The target is a phage tail tube protein, or possibly one domain of it. The site spans strand residues and neighboring loops, along with a short stretch of helix.

Target sequence: MKTITINGRDILRPNDFTPSREDVYAAEYTTCTGKLIADRIGWKYADMTLSWDTLPQAMLDVLTGMNGEATLAFEDNDGLHTERIIRGRFANIPTRFTGIDGNAAWQNISVEVRFIDVHY

Starting binder, a 93-residue minibinder: SKKELKELIIRFLKELIKAAEKSEKEFYKLLKLGANIIYYEVMEYKAKDNSELVKELDAIAWALVQMSRSPKMTFKELVENVKILLEKAEKLN

Predicted starting complex, target first:
Amino acid sequence: MKTITINGRDILRPNDFTPSREDVYAAEYTTCTGKLIADRIGWKYADMTLSWDTLPQAMLDVLTGMNGEATLAFEDNDGLHTERIIRGRFANIPTRFTGIDGNAAWQNISVEVRFIDVHY
Amino acid sequence: SKKELKELIIRFLKELIKAAEKSEKEFYKLLKLGANIIYYEVMEYKAKDNSELVKELDAIAWALVQMSRSPKMTFKELVENVKILLEKAEKLN
């Protein structure tokens, strides 16, 4: 099974975790003749939302304990990828319950992440 | 302990079968609430234990997570797989 880590700590694989790449442009402007100019400078991973149906309290604590910038690492068919991210808002943190292991857990956790680095 | 981890997984599998006997709704609810918790417990143990037992428990936990997320498996297929996983777990040492 392929792992995902934040700051080197294994995390539960989020629902539908499929990072995607997008082009990054330095500027867009229209010339006096109406031509659109857009200078592609590279690519980055598109910002995304990480979500889980159920997240144990210990795992939620890893997410809430992030101090601004963090390192997200994940593997795919092209190898290991390591990216700096900024954790955004938690959306709709609704219901705490006691899990089968006797520990607190939470339903329907979502958190926004923004990928920082542009790759040229 | 890894034996306690195995017993937790067996208990969860048995509870899934009991839920399925009540209703399809109860089965899916329990599966979605518990699969990630089971997988988390194995994930934490796997970081410090490389034994074959833990590797087999990891395979079972991952199967449960995939079942909890699978739109393609029918209720009947999911319950049959739970029974197969329970038999496998009960034979592990």

None of these binders has been made or assayed, and every structure and outcome is computed.

At the start, the binder's first helix meets target I100 and D101. Its second lies across target L12, T54, P56, M59 and F97, and its third reaches target M1, R13 and N15. Each design mutates the incumbent, the best binder so far, and is compared with it.

## Design 1: position 71

Changing P to K at position 71 is predicted to be harmless, but no improvement. The loop proline has no lasting target contact, whereas lysine forms a salt bridge with target D16. Exposed ion pairs often gain little over hydration, which may apply here. The incumbent stays.

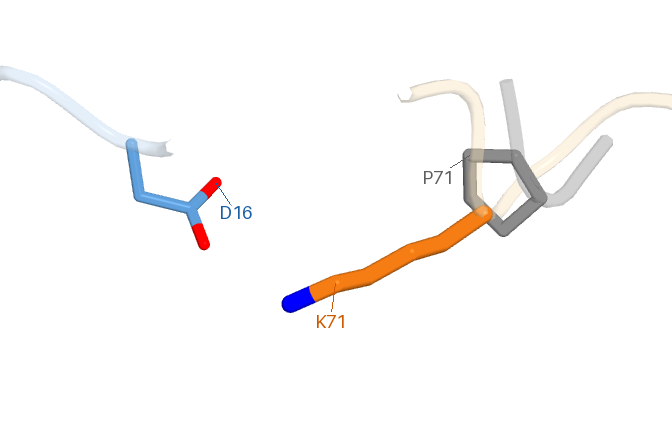
P to K at position 71 beside target D16, with the old side chain gray, the new one orange and target residues blue. Only one of the repeated predictions is pictured each time, with dashes for its possible hydrogen bonds; the discussion ignores those that don't recur across predictions.

## Design 2: positions 8, 11, 36 and 41

With L to Q at position 8, R to L at 11, N to H at 36 and E to Q at 41, the design ranks far lower and is dropped. No reliable complex emerges. Binder L8 normally packs on target I100, while binder R11 and N36 hydrogen-bond to the target backbone. Disturbing these together may outweigh any relief from removing the charge near target D101.

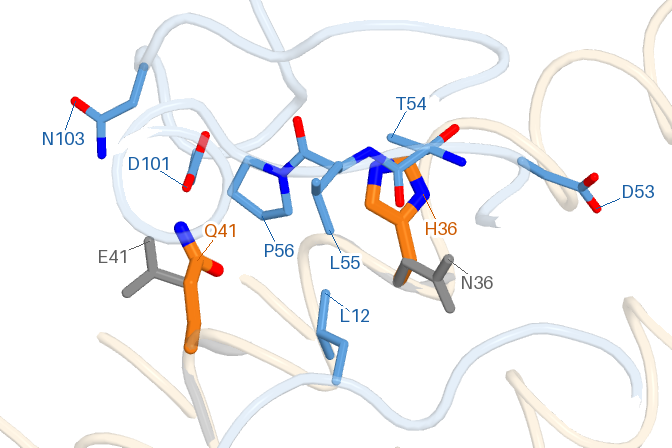
N to H at 36 and E to Q at 41, laid onto the incumbent's pose near target T54 and D101.

## Design 3: positions 5, 18, 54 and 59

Combining L to Y at position 5, K to E at 18, V to I at 54 and A to E at 59 is predicted to be very harmful. The binding geometry becomes uncertain, although none of the original residues steadily touches the target. Contacts cannot explain this, but a disturbed binder fold might. The incumbent stands.

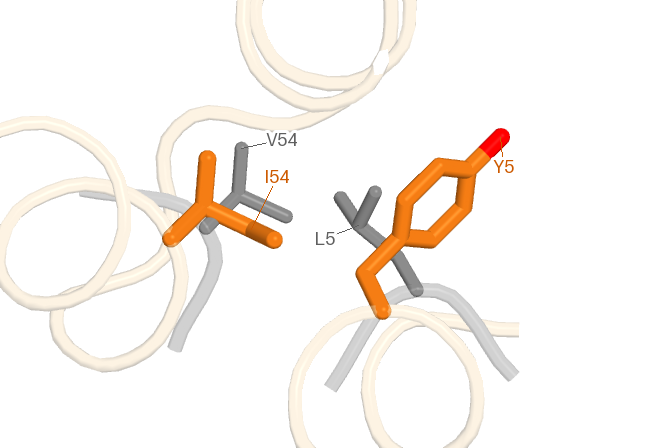
L to Y at 5 and V to I at 54, with no target residue close enough to draw.

## Design 4: position 41

Mutating E to W at position 41 is expected to give a stronger binder. Glutamate puts a negative charge beside the negative target D101. Tryptophan keeps the packing and donates a hydrogen bond to that residue, plausibly turning repulsion into attraction. This becomes the incumbent.

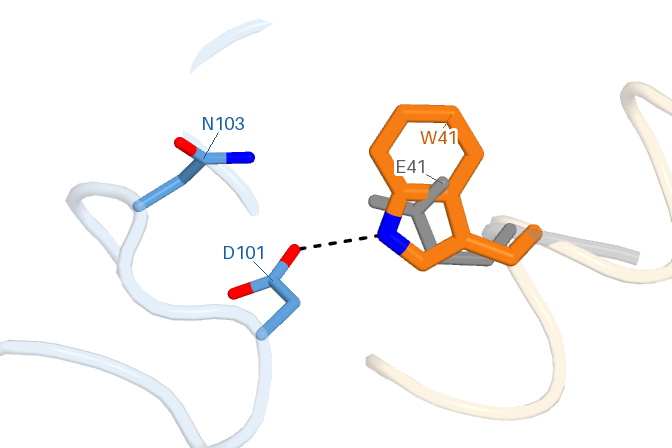
E to W at 41, with target D101 and N103.

## Design 5: positions 33, 34 and 66

The design with L to M at position 33, G to Q at 34 and Q to E at 66 outperforms the incumbent in silico. Binder M33 retains packing on target F97 and Q107, and its backbone takes over from binder K32 in bonding to target T54. Where glycine made no steady contact, binder Q34 lies against target G99 and I100 and hydrogen-bonds to the latter's backbone. Binder E66 stays out of contact. Credit cannot yet be divided, and all three carry forward.

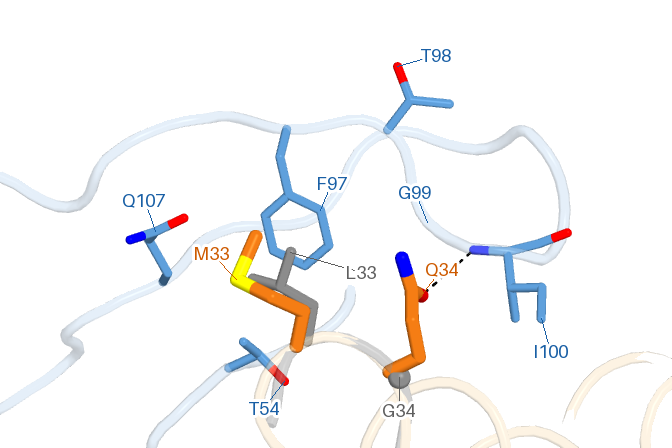
L to M at 33 and G to Q at 34, with target T54, F97 to I100 and Q107.

## Design 6: positions 33, 40, 62 and 69

Changing M to V at position 33, Y to L at 40, W to M at 62 and R to W at 69 is computed to be highly unfavorable. No dependable binding arrangement is found. The mutations shrink side chains that cover target F97, P56, M59 and M1, and remove the arginine that bonds to target R13, P14 and N15. Any of these losses could matter, and the set is discarded.

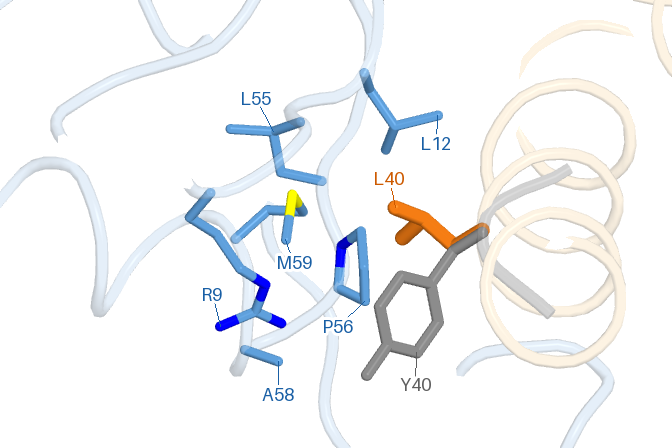
Y to L at 40, laid onto the incumbent's pose near target P56, A58 and M59.

## Design 7: position 39

Replacing Y with R at position 39 yields what is expected to be a weaker binder. Both residues pack on target L12, but binder I37 shifts from target F97 and A105 toward I100 and D101. A ring may seat the helix on the leucine better than a flexible, charged chain does. Tyrosine stays.

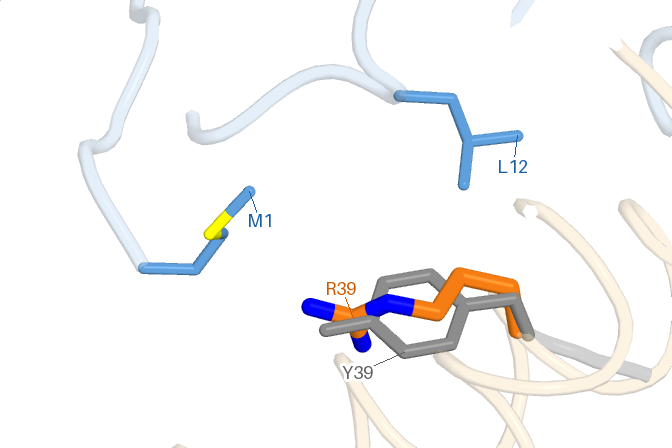
Y to R at 39, with target M1 and L12.

## Design 8: positions 38, 47, 49 and 71

With I to V at position 38, A to K at 47, D to S at 49 and P to K at 71, the design ranks higher and becomes the incumbent. Valine largely gives up isoleucine's contact with target I100, positions 47 and 49 remain out of contact, and binder K71 again pairs with target D16. Elsewhere, binder Q34 gains a hydrogen bond to the target T98 backbone, and binder Y39 reaches target K2. Since the lysine at 71 alone changed little earlier, subtle reseating may contribute, but no single mutation can be credited.

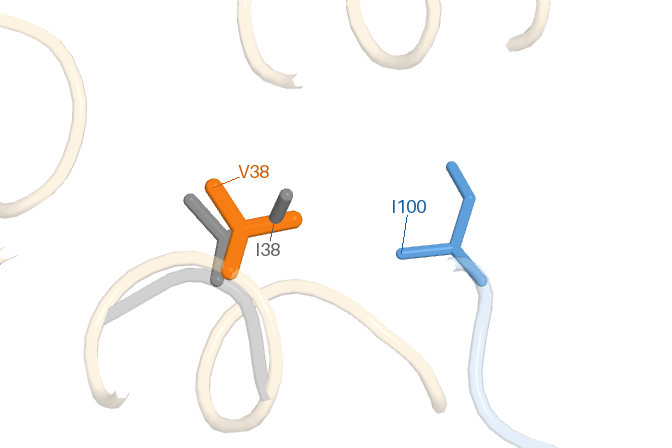
I to V at 38, with target I100.

## Design 9: positions 39, 40, 41 and 58

Together, Y to H at position 39, Y to R at 40, W to E at 41 and D to M at 58 underperform badly in silico and are dropped. Histidine keeps target L12 but loses K2. Arginine bonds to the target D10 backbone but leaves A58. Glutamate restores the like charge beside target D101, and methionine abolishes a salt bridge to target K2. Given design 4, position 41 probably bears part of the cost.

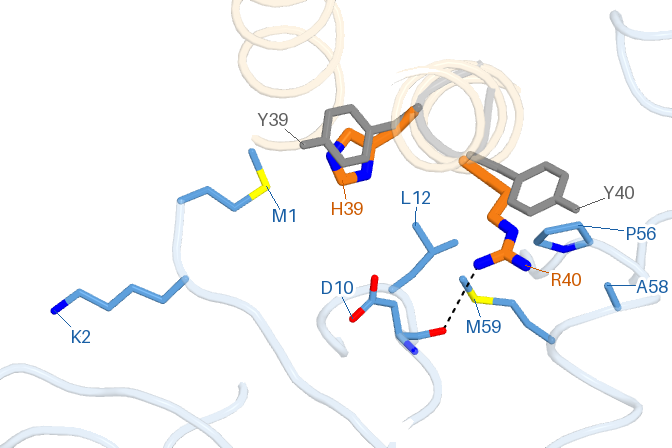
Y to R at 40 and Y to H at 39, with target M1, K2, D10, L12, P56, A58 and M59.

## Design 10: position 34

Reverting Q to G at position 34 is predicted to be harmful. The hydrogen bonds to the target T98 and I100 backbone vanish, along with packing on target G99 and I100. This isolates one mutation from design 5 and supports a real contribution from glutamine, which is kept.

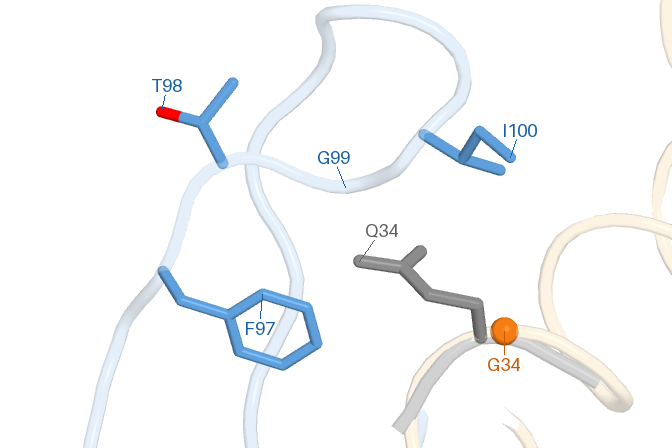
Q to G at 34, with target F97, T98, G99 and I100.

## Design 11: positions 15, 36 and 39

A much weaker binder is expected from E to V at position 15, N to Q at 36 and Y to S at 39. Position 15 loses only a glancing contact with target I100. Glutamine still packs on target L12 but lacks asparagine's bond to the target T54 backbone, perhaps because it is too long. Serine scarcely reaches target L12. These last two changes are the likelier causes, and the incumbent remains.

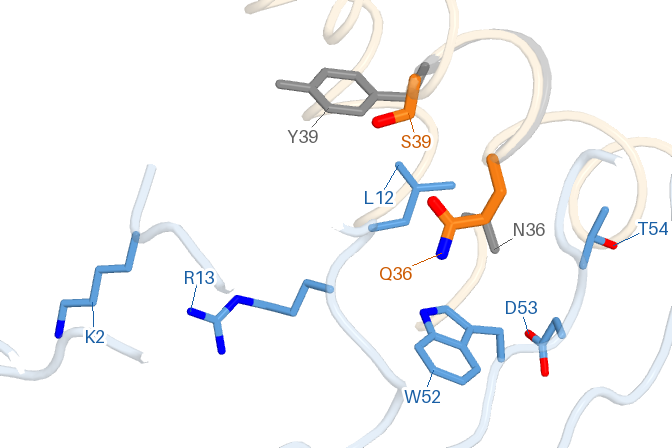
N to Q at 36 and Y to S at 39, with target K2, L12 and T54.

## Design 12: positions 11, 33 and 69

The combination of R to Y at position 11, M to N at 33 and R to F at 69 ranks lower and is set aside. Tyrosine packs on target I100 in place of a hydrogen bond. Asparagine keeps methionine's contacts and adds a bond to target Q107. Phenylalanine touches target N15 but cannot reproduce arginine's hydrogen bonds there or to target R13, a plausible cost.

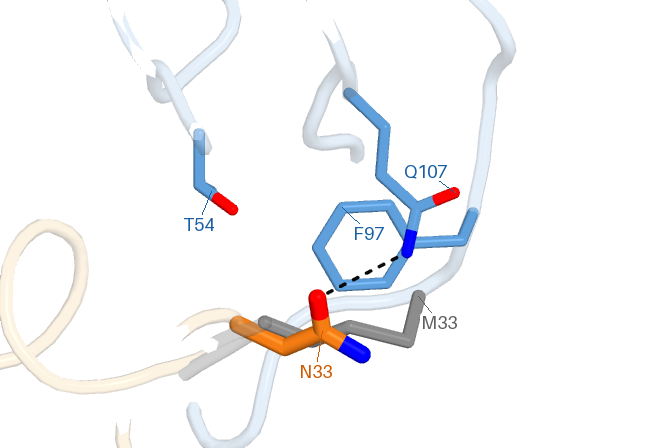
M to N at 33, with target T54, F97 and Q107.

## Design 13: positions 11, 36 and 37

Changing R to W at position 11, N to S at 36 and I to K at 37 is computed to be strongly unfavorable, leaving no trustworthy complex. Binder I37 normally sits among target L55, P56, F97 and A105, where burying a charge should be costly. Serine may also fall short of the target T54 backbone. Nothing carries forward.

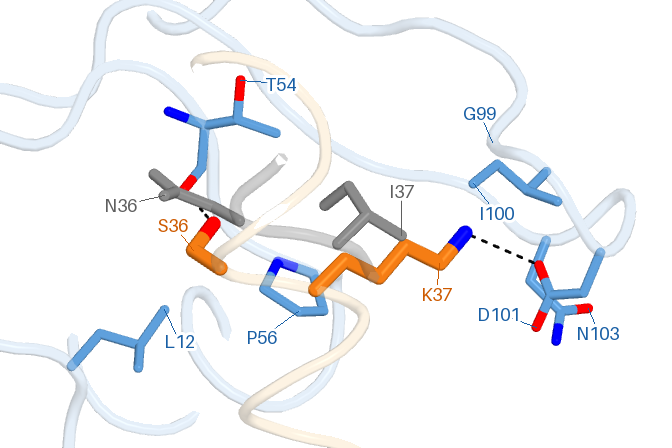
I to K at 37 and N to S at 36, with target L12, T54, P56 and I100.

## Design 14: positions 11, 37 and 69

With R to Q at position 11, I to T at 37 and R to K at 69, the design underperforms in silico. Glutamine only grazes target I100. Threonine leaves isoleucine's hydrophobic patch and touches target D101. Lysine keeps a bond to target N15 but loses the one to the R13 backbone. The vacated patch is a likely contributor, though it is not isolated. The incumbent holds.

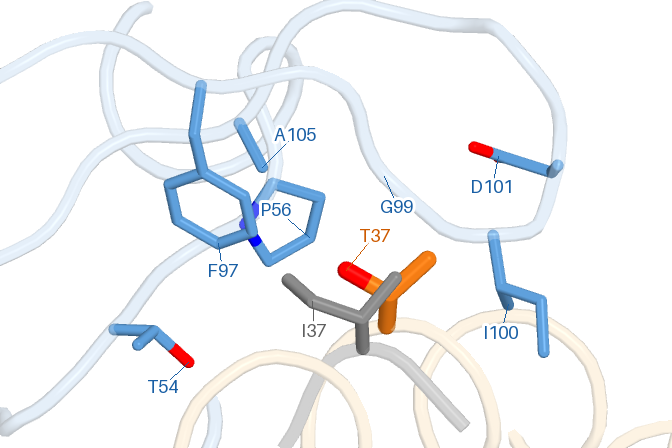
I to T at 37, with target P56, F97, D101 and A105.

## Design 15: positions 11, 32, 43 and 69

The set of R to W at position 11, K to Y at 32, M to F at 43 and R to H at 69 is predicted to be harmful and is not kept. Tryptophan packs on target I100, and tyrosine on target D53 and Q107. Phenylalanine trades methionine's contacts with target T3 and M59 for L12, while histidine bonds to target D53 instead of R13 and N15. The new contacts apparently fail to repay the lost ones.

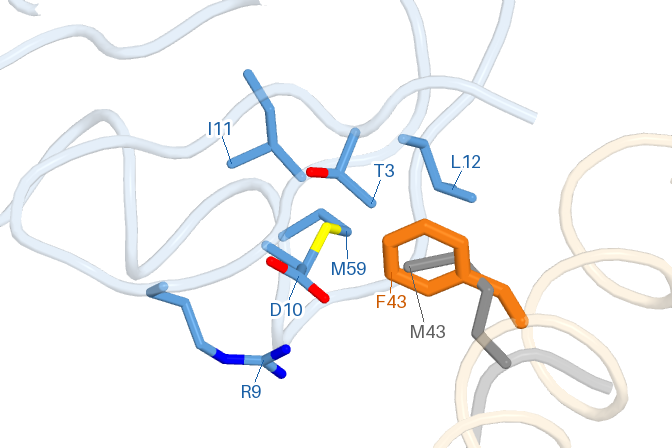
M to F at 43, with target T3, D10, I11, L12 and M59.

## Design 16: positions 12, 15 and 32

Changing F to L at position 12, E to A at 15 and K to R at 32 is predicted to be harmless, with no clear gain. Leucine still packs on target I100. The other positions barely engage the target before or after, which may explain their tolerance. The incumbent is retained.

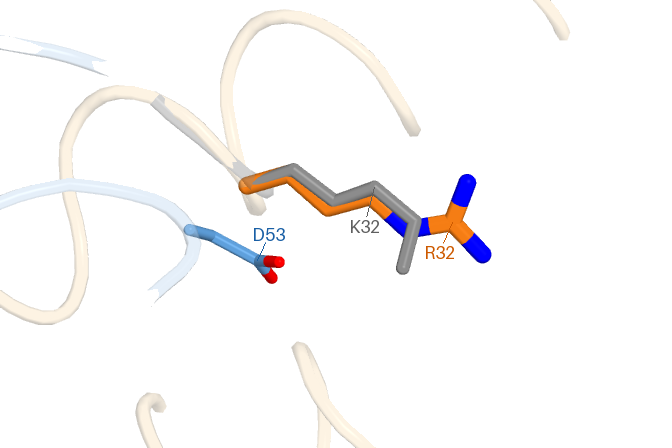
K to R at 32, with target D53.

## Design 17: positions 8, 11 and 41

With L to F at position 8, R to M at 11 and W to Y at 41, the design ranks level with the incumbent, which stays. Phenylalanine and methionine both pack on target I100, the latter giving up arginine's hydrogen bond. Tyrosine packs on and bonds to target D101 as tryptophan does, suggesting that either aromatic donor serves.

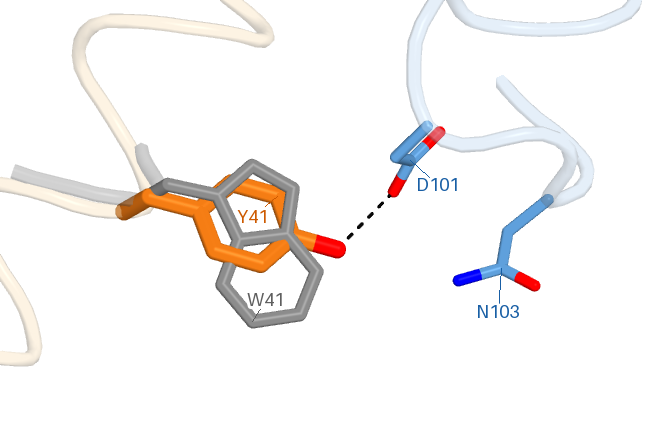
W to Y at 41, with target D101 and N103.

## Design 18: position 11

Mutating R to H at position 11 is computed to be neutral and is not adopted. Histidine replaces the bond to the target I100 backbone with packing. That bond therefore looks dispensable, which points toward other mutations in the lower-ranked sets that altered this position.

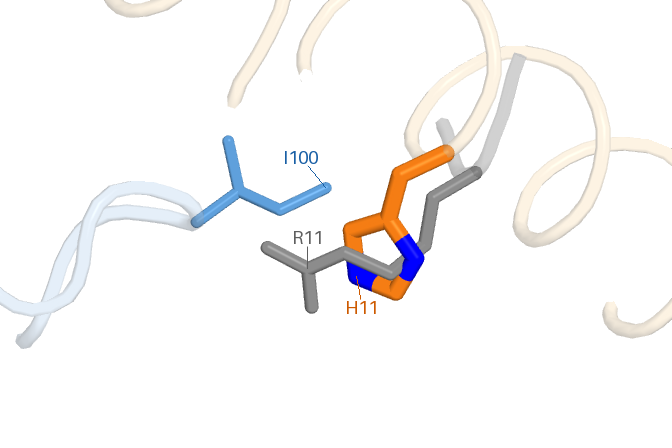
R to H at 11, with target I100.

## Design 19: position 34

Swapping Q for L at position 34 is expected to give a weaker binder and is rejected. Leucine preserves packing on target G99 and I100 but cannot make glutamine's hydrogen bonds to the target T98 and I100 backbone. Taken with the glycine result, this suggests that filling the space is not enough.

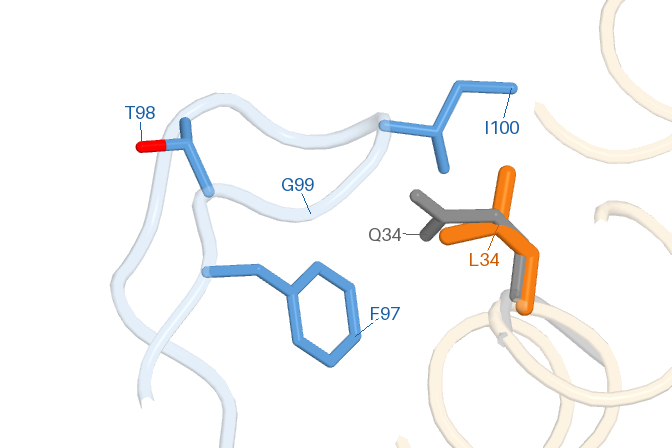
Q to L at 34, with target F97, T98, G99 and I100.

## What the target wants

Design 8 is the best overall, carrying the mutations of designs 4, 5 and 8. It ranks far higher than the start, and its interface is predicted with confidence.

Final sequence: SKKELKELIIRFLKELIKAAEKSEKEFYKLLKMQANIVYYWVMEYKKKSNSELVKELDAIAWALVEMSRSKKMTFKELVENVKILLEKAEKLN

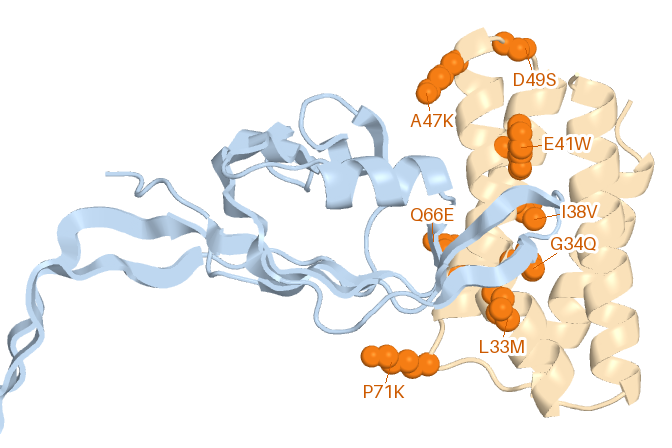
The final complex, with the target pale blue, the binder pale orange and side chains that differ from the start as orange spheres.

The binder's second helix carries most of the interface, and single mutations give the clearest evidence there. The predictions favor glutamine at 34 to bond with the target backbone, tyrosine at 39 over target L12, and an aromatic hydrogen-bond donor at 41 facing target D101.

Less directly, the combined mutations favor keeping asparagine at 36 for the target T54 backbone, isoleucine at 37 against target P56 and F97, tyrosine at 40 and methionine at 43 around target M59, and arginine at 69 for target R13 and N15. Binder positions 8, 11 and 12 tolerate several side chains that pack on target I100.

The predictions argue against a negative charge at 41, glycine or leucine at 34, arginine at 39 and, more tentatively, polar or charged residues at 37. They also caution that a new salt bridge need not help, and that mutations away from the interface can still be costly.